# Supplementary Note: Sequence Changes in a Nanobody Against an RsaL-like HTH Domain

The target was the RsaL-like HTH domain-containing protein from unclassified *Pseudomonas*; the sequence used may be one domain of it. Helix-turn-helix domains are best known for binding DNA.

Target sequence: MKPNKSRNSALVRELVQRRVDHNLSQKAFWARFGISQANASRIETTAMLSPSLSILLQLYAQGVIPDERLAVCDARD

Starting nanobody (VHH): QVQLQESGGGLVQPGGSLRLSCAASGSISSINRMGWYRQPPGKQREWVATIYISGSTSYADSVKGRFAISRDNAKNTVYLQMNDLKPEDTAVYYCNAMNLGERSWGQGTQVTVSS

This is the structural model for those sequences.
Amino acid sequence: MKPNKSRNSALVRELVQRRVDHNLSQKAFWARFGISQANASRIETTAMLSPSLSILLQLYAQGVIPDERLAVCDARD
Amino acid sequence: QVQLQESGGGLVQPGGSLRLSCAASGSISSINRMGWYRQPPGKQREWVATIYISGSTSYADSVKGRFAISRDNAKNTVYLQMNDLKPEDTAVYYCNAMNLGERSWGQGTQVTVSS
Repeated sequence: MKPNKSRNSALVRELVQRRVDHNLSQKAFWARFGISQANASRIETTAMLSPSLSILLQLYAQGVIPDERLAVCDARD
Repeated sequence: QVQLQESGGGLVQPGGSLRLSCAASGSISSINRMGWYRQPPGKQREWVATIYISGSTSYADSVKGRFAISRDNAKNTVYLQMNDLKPEDTAVYYCNAMNLGERSWGQGTQVTVSS
């Protein structure tokens, strides 16, 4: 899949800076989105995002999805 | 493409208050968040507070309950209300905006908290 490179690149840059500002590791930050550490590394290197992930991350970057709401979404089942 | 102009810094006694302003101009339609950072003397710049385009806010632990970030959309201006100021709040305060994945920084405004 060939994502929209300029939008996804800008989005990933914004999110990397957010995680760094909050002193979160790559693993800890992306696990909240159900993303493995290996895939997190790939995302930060390539900015390749599925369309659904891109939409989710855009809403997160705008502040529509608070961090505390992400923390509770990994309910066990 | 985004220009940021800070104002409102100054000298204040411990326990006092200041309100910083940051006016944004230029290509501002893509800004997802704006925030304040500070650089104390001899230390690294540190994050203070963020306001997102959604209106949600976030604060560093050291300023929670004392500082409040807000925005006036009509003026494209973000404010930092700083109450109960302490000597350790002394720093150059920088406004920051995240636009299309790139940070823009203001030139900074000095806040000095001293007797």

Numbering is sequential along each chain and does not follow an antibody scheme. The structures and binding outcomes described here all came from computational prediction; none was measured.

The modelled site was largely helical and strongly charged. Target residues R7, A10, L11, R13, E14, Q17, R18, D21, H22, A61, Q62, D67 and E68 lay in helices, and G63, V64 and P66 in loops. In the starting nanobody, CDR1 faced E14, CDR2 lay over R18 and the Q62–V64 stretch, and CDR3 reached R13, Q17 and D21. Framework residues Y37 and W47 met D21 and H22. Each mutant below was compared with the parent, meaning the best-ranked design at that point.

## 1. R33Q with Y52W

The parent was the starting nanobody. In CDR1, R33 formed a salt bridge with target E14 and also hydrogen-bonded to its backbone. In CDR2, Y52 hydrogen-bonded to target R18 and lay against R18, Q62 and G63. The mutant replaced R33 with glutamine and Y52 with tryptophan.

Binding to the target under R33Q and Y52W was predicted to be severely impaired, and the parent was retained. The model gave no reliable placement, so no new contacts could be read. One likely factor is that glutamine is uncharged and cannot form a salt bridge with E14, although the two changes were not separated.

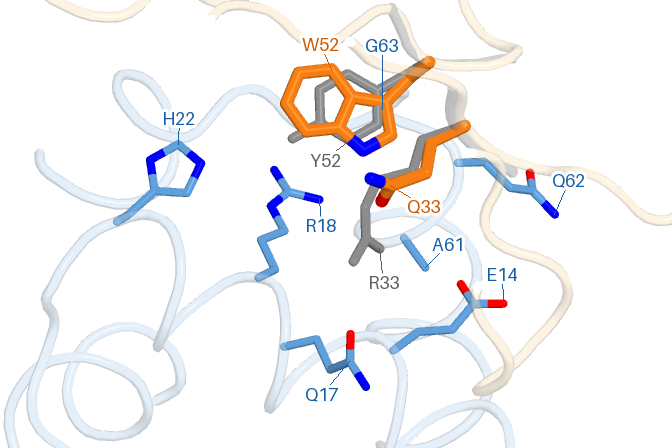
Close-up of R33Q and Y52W laid onto the parent's pose, with old side chains in gray, new ones in orange and target residues, including E14, R18 and Q62, in blue. Here and below, any dashes link polar atoms that lie close in one sampled model; the text follows the consensus of the predictions, so the two can differ.

## 2. I53P with E102S

I53, in CDR2, rested against target Q62. E102, in CDR3, made only marginal contact with target R13. The mutant introduced proline at 53 and serine at 102.

For the mutant carrying I53P and E102S, association with the target was predicted to be strongly disfavored relative to the parent, which stayed in place. The predicted complex was too uncertain to show what either new residue did. Proline restricts the backbone, which may have disturbed CDR2, but the pair leaves the cause open.

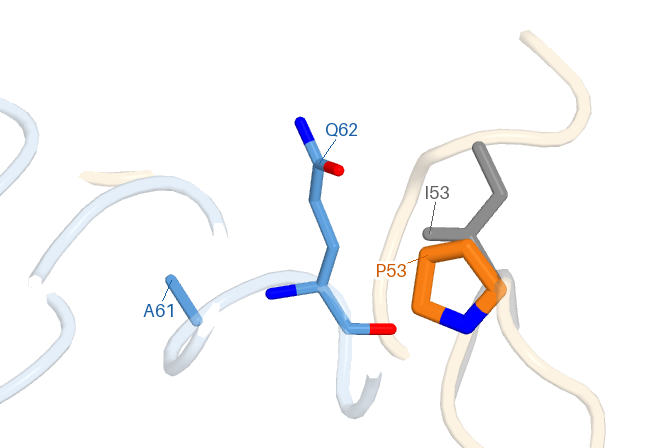
Close-up of I53P laid onto the parent's pose, with target residues A61 and Q62.

## 3. I53K with S58Q

The parent was still the starting nanobody, with I53 against target Q62. S58, near the end of CDR2, only grazed target H22. The changes placed lysine at 53 and glutamine at 58.

With I53K and S58Q, predicted binding improved, and both changes were carried into the new parent. K53 kept its packing against Q62 and gained a hydrogen bond between the two backbones. Q58 packed against H22 and hydrogen-bonded to D67. The longer, polar glutamine probably helped by reaching a neighbor that serine had not engaged, though the individual contributions are unknown.

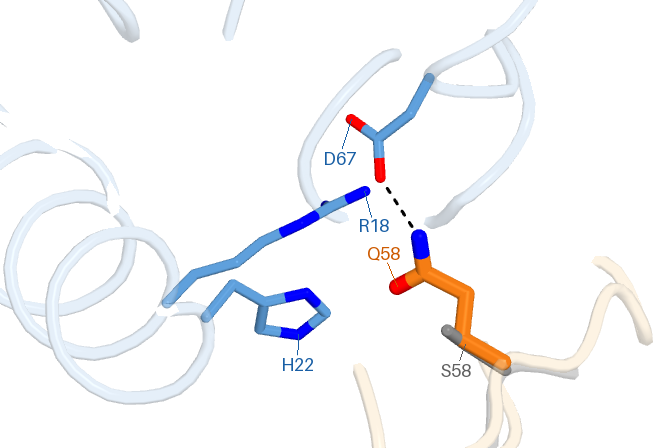
Close-up of S58Q, with target residues R18, H22 and D67.

## 4. Y52D with K53H

In the new parent, Y52 still hydrogen-bonded to target R18 and covered R18, Q62 and G63. Its neighbor K53 packed on Q62 and met it backbone to backbone. This mutant carried aspartate at 52 and histidine at 53.

Binding to the target under Y52D and K53H was predicted to be severely impaired, so neither change was kept. No dependable pose emerged from which to describe D52 or H53. Aspartate could in principle pair with the positive charge of R18, but it lacks tyrosine's broad aromatic surface, and that loss may have mattered more.

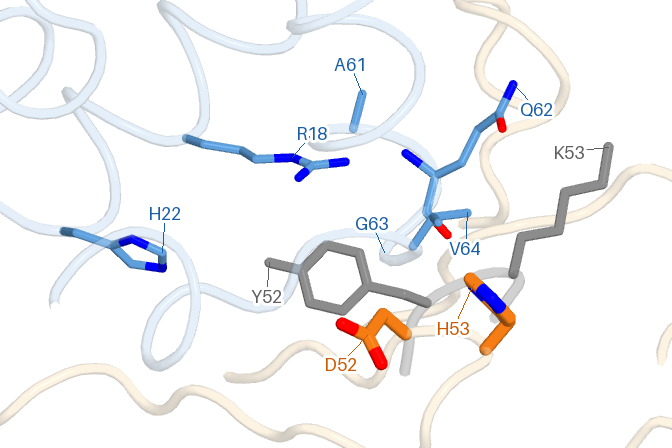
Close-up of Y52D and K53H, with target residues including R18, Q62 and G63.

## 5. S54L with R103W

S54, in CDR2, was closely tied to the target: its backbone bonded to that of Q62, its side chain hydrogen-bonded to the backbone of Q62 and G63, and it packed on G63 and V64. In CDR3, R103 hydrogen-bonded to and packed on Q17 while forming a salt bridge with D21. The changes were leucine at 54 and tryptophan at 103.

For the mutant carrying S54L and R103W, association with the target was predicted to be strongly disfavored relative to the parent, which was left unchanged. The modelled interface was not trustworthy enough to reveal replacement contacts. Both new side chains are nonpolar or nearly so, and neither could reproduce the polar bonds of the old ones; which loss dominated is unresolved.

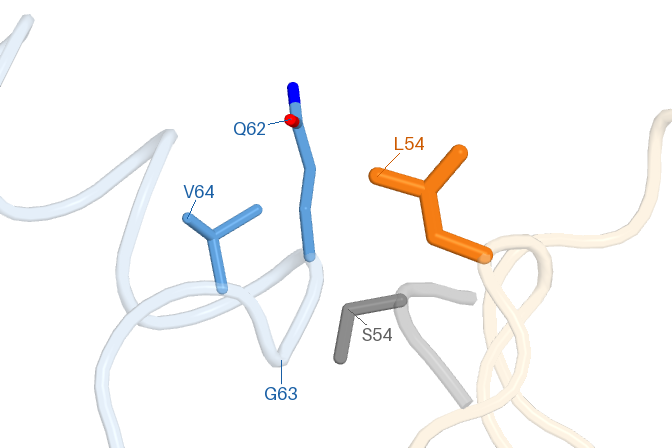
Close-up of S54L, with target residues Q62, G63 and V64.

## 6. S54N with Q58Y

The parent again presented S54 to the backbone of target Q62 and G63. Q58 packed on H22 and hydrogen-bonded to D67. The mutant combined asparagine at 54 with tyrosine at 58.

With S54N and Q58Y, predicted binding weakened greatly, and the parent was kept. Neither residue could be assigned contacts with any confidence. Asparagine is polar, like serine, so polarity alone does not account for the result; the larger size of both new side chains is a possible reason.

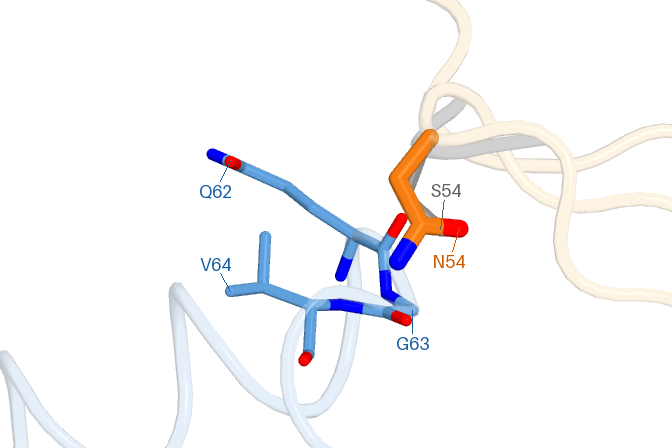
Close-up of S54N laid onto the parent's pose, with target residues Q62, G63 and V64.

## 7. G101F with R103K

G101, in CDR3, used its backbone to hydrogen-bond to target R13 and E14. Two residues along, R103 bonded to Q17 and formed a salt bridge with D21. The changes were phenylalanine at 101 and lysine at 103.

Binding to the target under G101F and R103K was predicted to be severely impaired, and neither change was carried forward. The prediction did not settle on a usable arrangement. Lysine retains a positive charge, so loss of charge at 103 cannot be the explanation; the bulk added at a glycine position is a plausible one.

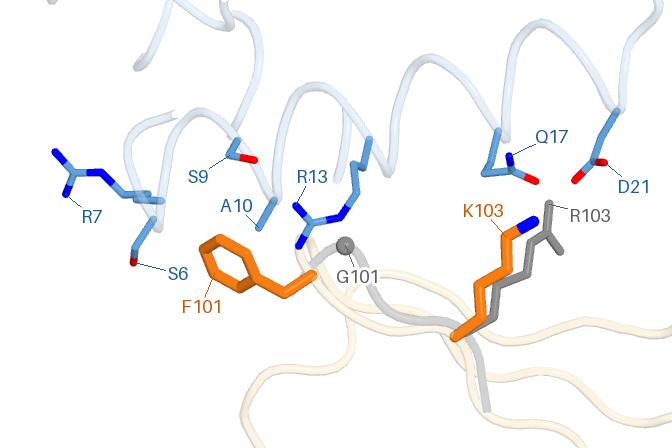
Close-up of G101F and R103K laid onto the parent's pose, with target residues including R13, Q17 and D21.

## 8. N32Q with G101D

In CDR1, N32 hydrogen-bonded to target E14 and packed on E14 and Q62. G101 still made its backbone bonds to R13 and E14. This mutant carried glutamine at 32 and aspartate at 101.

For the mutant carrying N32Q and G101D, association with the target was predicted to be strongly disfavored relative to the parent, which remained the reference. The new contacts could not be determined. Aspartate brings a negative charge close to E14, and repulsion there may have contributed, but N32Q was not tested separately.

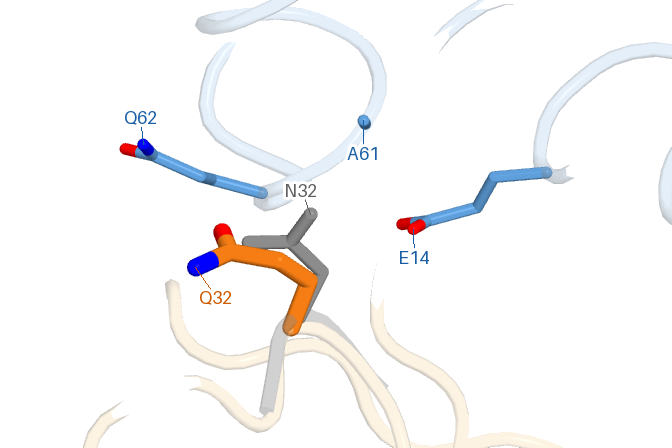
Close-up of N32Q laid onto the parent's pose, with target residues E14, A61 and Q62.

## 9. N32I

Here N32 was changed alone. The parent's asparagine hydrogen-bonded to target E14 and packed on E14 and Q62; isoleucine took its place.

With N32I, predicted binding weakened, and the parent kept N32. This time the pose was readable. I32 packed on E14, A61 and Q62, but the hydrogen bond to E14 was gone. Elsewhere, R33 lost its bond to the backbone of E14, and G101 lost its backbone bond to the same residue. Isoleucine cannot hydrogen-bond through its side chain, so the added nonpolar contact probably did not repay the lost polar ones.

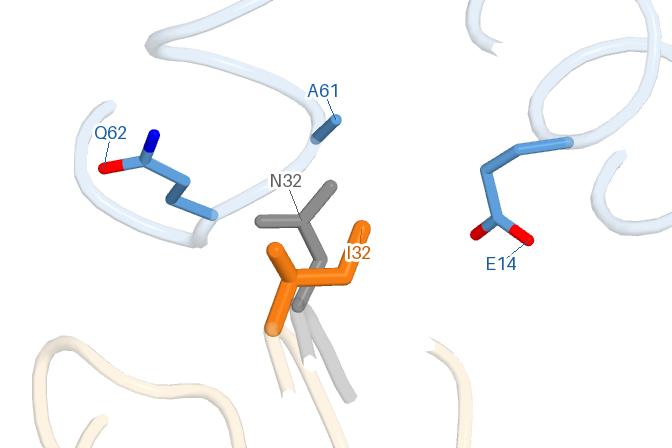
Close-up of N32I, with target residues E14, A61 and Q62.

## 10. S54V with Q58T

S54 remained bonded to Q62 and G63 and packed on G63 and V64, while Q58 reached H22 and D67. The changes introduced valine at 54 and threonine at 58.

Binding to the target under S54V and Q58T was predicted to be severely impaired, leaving the parent as it was. The model offered no credible view of V54 or T58. Valine is bulkier than serine and has no polar side-chain group to meet the target's backbone, a likely handicap, although the shorter side chain at 58 may also have played a part.

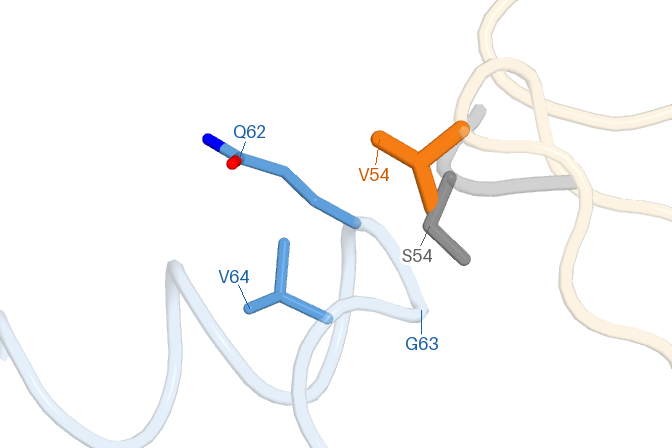
Close-up of S54V, with target residues Q62, G63 and V64.

## 11. S54L with G101F

This mutant joined leucine at 54 with phenylalanine at 101. In the parent, S54 held the Q62–G63 backbone and G101 made backbone hydrogen bonds to R13 and E14.

For the mutant carrying S54L and G101F, association with the target was predicted to be strongly disfavored relative to the parent, so both original residues stayed. Again the contacts could not be resolved. Each change put a larger, nonpolar side chain where a small residue had sat close to the target, and crowding is a reasonable inference for either or both.

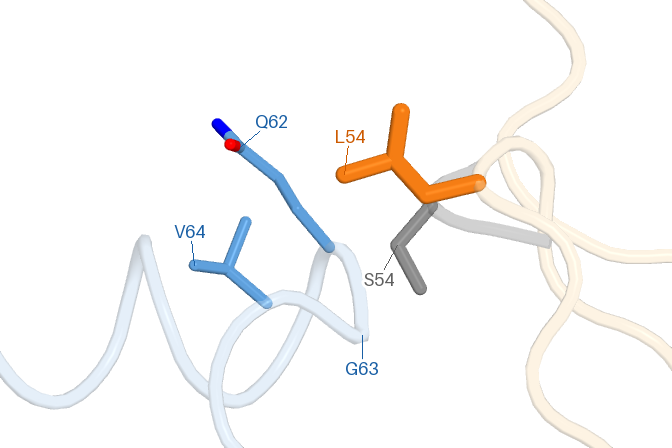
Close-up of S54L, with target residues Q62, G63 and V64.

## 12. M98N

M98, in CDR3, packed on target E14 and Q17 without hydrogen-bonding to either. It was changed alone, to asparagine.

With M98N, predicted binding improved, and N98 joined I53K and S58Q in the new parent. N98 still packed on E14 and now hydrogen-bonded to Q17. R33 newly packed on R18, and G101 gained a backbone bond to Q17. In exchange, Q58 no longer packed on H22, and R103 lost its hydrogen bond to Q17. The improvement probably reflects a better match between a polar side chain and polar Q17.

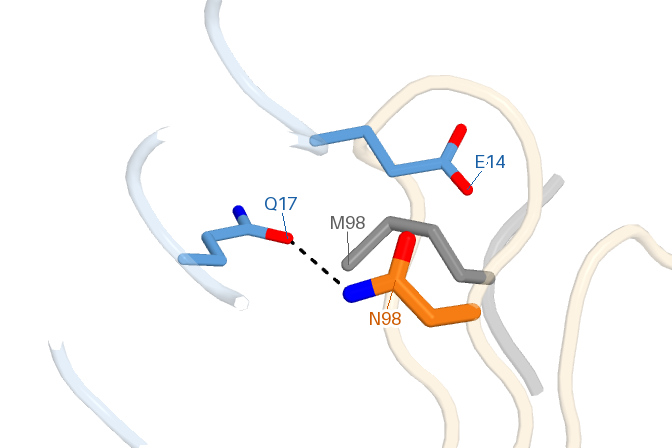
Close-up of M98N, with target residues E14 and Q17.

## 13. R33Y with S54R

In this parent, R33 formed a salt bridge with target E14 and packed on R18. S54 kept its bonds to Q62 and G63. The changes were tyrosine at 33 and arginine at 54.

Binding to the target under R33Y and S54R was predicted to be severely impaired, and the parent stood. No sound pose was available for comparison. Tyrosine cannot replace arginine's positive charge opposite E14, which may explain part of the loss; the much larger side chain at 54 could explain the rest.

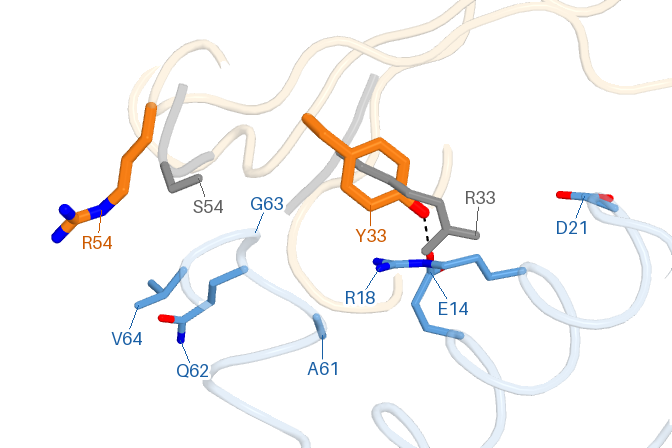
Close-up of R33Y and S54R, with target residues including E14, R18, Q62 and G63.

## 14. N32I with S56Y

The isoleucine at 32 was tried again, now in the N98 background and together with tyrosine at 56. N32 hydrogen-bonded to target E14 and packed on E14 and A61. S56, in CDR2, hydrogen-bonded to the backbone of G63.

For the mutant carrying N32I and S56Y, association with the target was predicted to be favored over the parent, and both changes were carried forward. Y56 packed on G63, P66 and E68 and hydrogen-bonded to E68 and the backbone of D67. I32 packed on E14 and A61. N98 gained a bond to E14, and L100 packed on A10 and L11, while R33 lost its packing on R18 and K53 its packing on Q62. Tyrosine's larger aromatic, polar side chain is the likelier source of the gain, but S56Y was not tested alone.

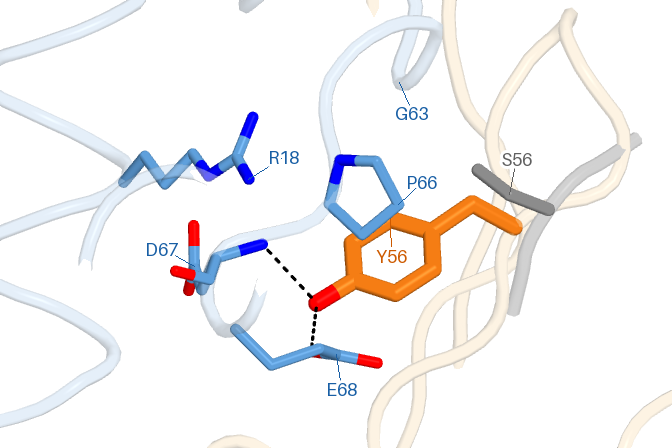
Close-up of S56Y, with target residues R18, G63, P66, D67 and E68.

## 15. I31S with E102R

I31, in CDR1, had no steady contact with the target, and E102 only skimmed R13. The mutant carried serine at 31 and arginine at 102.

With I31S and E102R, predicted binding weakened, and the parent was retained. Neither new residue made a steady contact. R33 gained packing on E14 and a salt bridge with D21, but G101 lost its backbone bond to R13. The contacts do not clearly explain the decline.

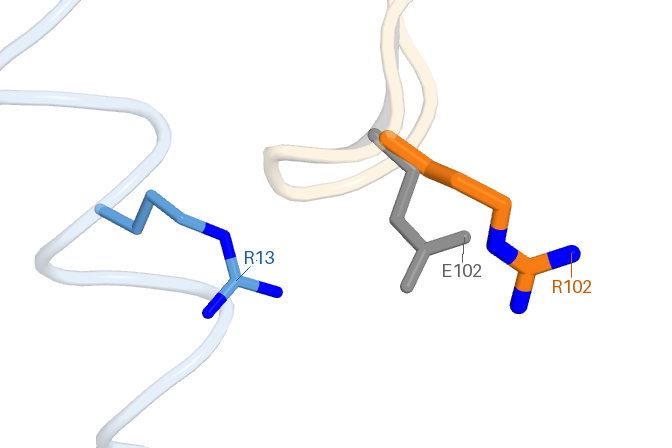
Close-up of E102R, with target residue R13.

## 16. E102R

The arginine at 102 was then examined alone, replacing a glutamate that made only slight contact with target R13.

Binding to the target under E102R was predicted to be preserved, about level with the parent, which kept E102. R102 made no steady contact. Position 102 probably lies too far to the side for its charge to matter much. The result also suggests that I31S, alone or in combination, accounted for the previous mutant's decline.

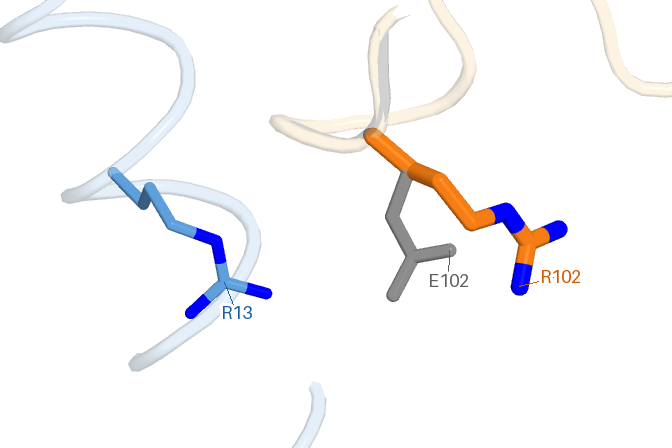
Close-up of E102R as a single change, with target residue R13.

## 17. Y56D with R103G

In the parent, Y56 packed on G63, P66 and E68 and hydrogen-bonded to E68 and the backbone of D67. R103 bonded to and packed on Q17 and formed a salt bridge with D21. The changes were aspartate at 56 and glycine at 103.

For the mutant carrying Y56D and R103G, association with the target was predicted to be strongly disfavored relative to the parent, which remained unchanged. D56 made only slight contact with G63 and P66, and G103 had no steady contact. I32 gained packing on Q62 and Q58 a bond to H22, but S54 lost its side-chain bond to the Q62 backbone, N98 its bond to Q17, and G101 its backbone bond to R13. The likely reason is the loss of two large side chains and their polar bonds, with the shares of each unknown.

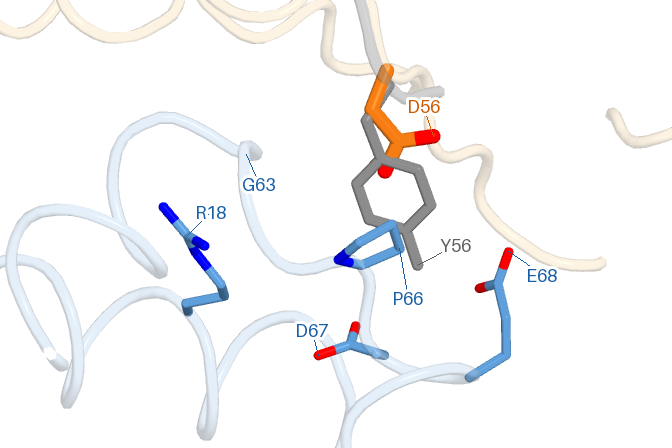
Close-up of Y56D, with target residues R18, G63, P66, D67 and E68.

## Final design and what the target favors

The best-ranked design carried N32I, I53K, S56Y, S58Q and M98N, and its predicted binding was far better than that of the starting nanobody.

Final nanobody: QVQLQESGGGLVQPGGSLRLSCAASGSISSIIRMGWYRQPPGKQREWVATIYKSGYTQYADSVKGRFAISRDNAKNTVYLQMNDLKPEDTAVYYCNANNLGERSWGQGTQVTVSS

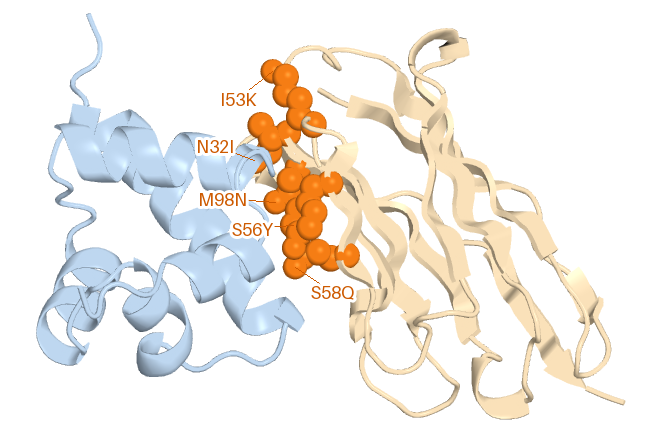
The whole final complex, with the target in pale blue, the binder in pale orange and the side chains that differ from the start as orange spheres.

The predictions favor a binder that answers this site's charges and fits closely around its Q62–G63 backbone. Arginine suits positions 33 and 103, where it pairs with target E14 and D21; every replacement tried there ranked far worse, though always beside a second change. Tyrosine suits position 52, against R18, Q62 and G63, with the same reservation.

Position 54 favors a small, polar serine. Leucine, asparagine, valine and arginine all accompanied large predicted losses, and greater size is what they share. Glycine suits 101, where the backbone does the bonding; phenylalanine and aspartate both fared badly in pairs.

The clearest single gain came from asparagine at 98, facing E14 and Q17. A large aromatic residue with a polar group at 56, reaching P66, D67 and E68, and glutamine at 58, reaching D67, also appear favorable, though neither was isolated. Position 32 depends on context: isoleucine ranked worse alone but was part of a later improvement. Lysine was accepted at 53, whereas proline and histidine appeared only in poorly ranked pairs.

Position 102 seems free to vary between glutamate and arginine, while I31 is best left alone despite lacking steady contact. Above all, the predictions advise against adding bulk at 54 or 101, removing the positive charge at 33 or 103, or placing a short acidic side chain at 56, beside the target's own D67 and E68.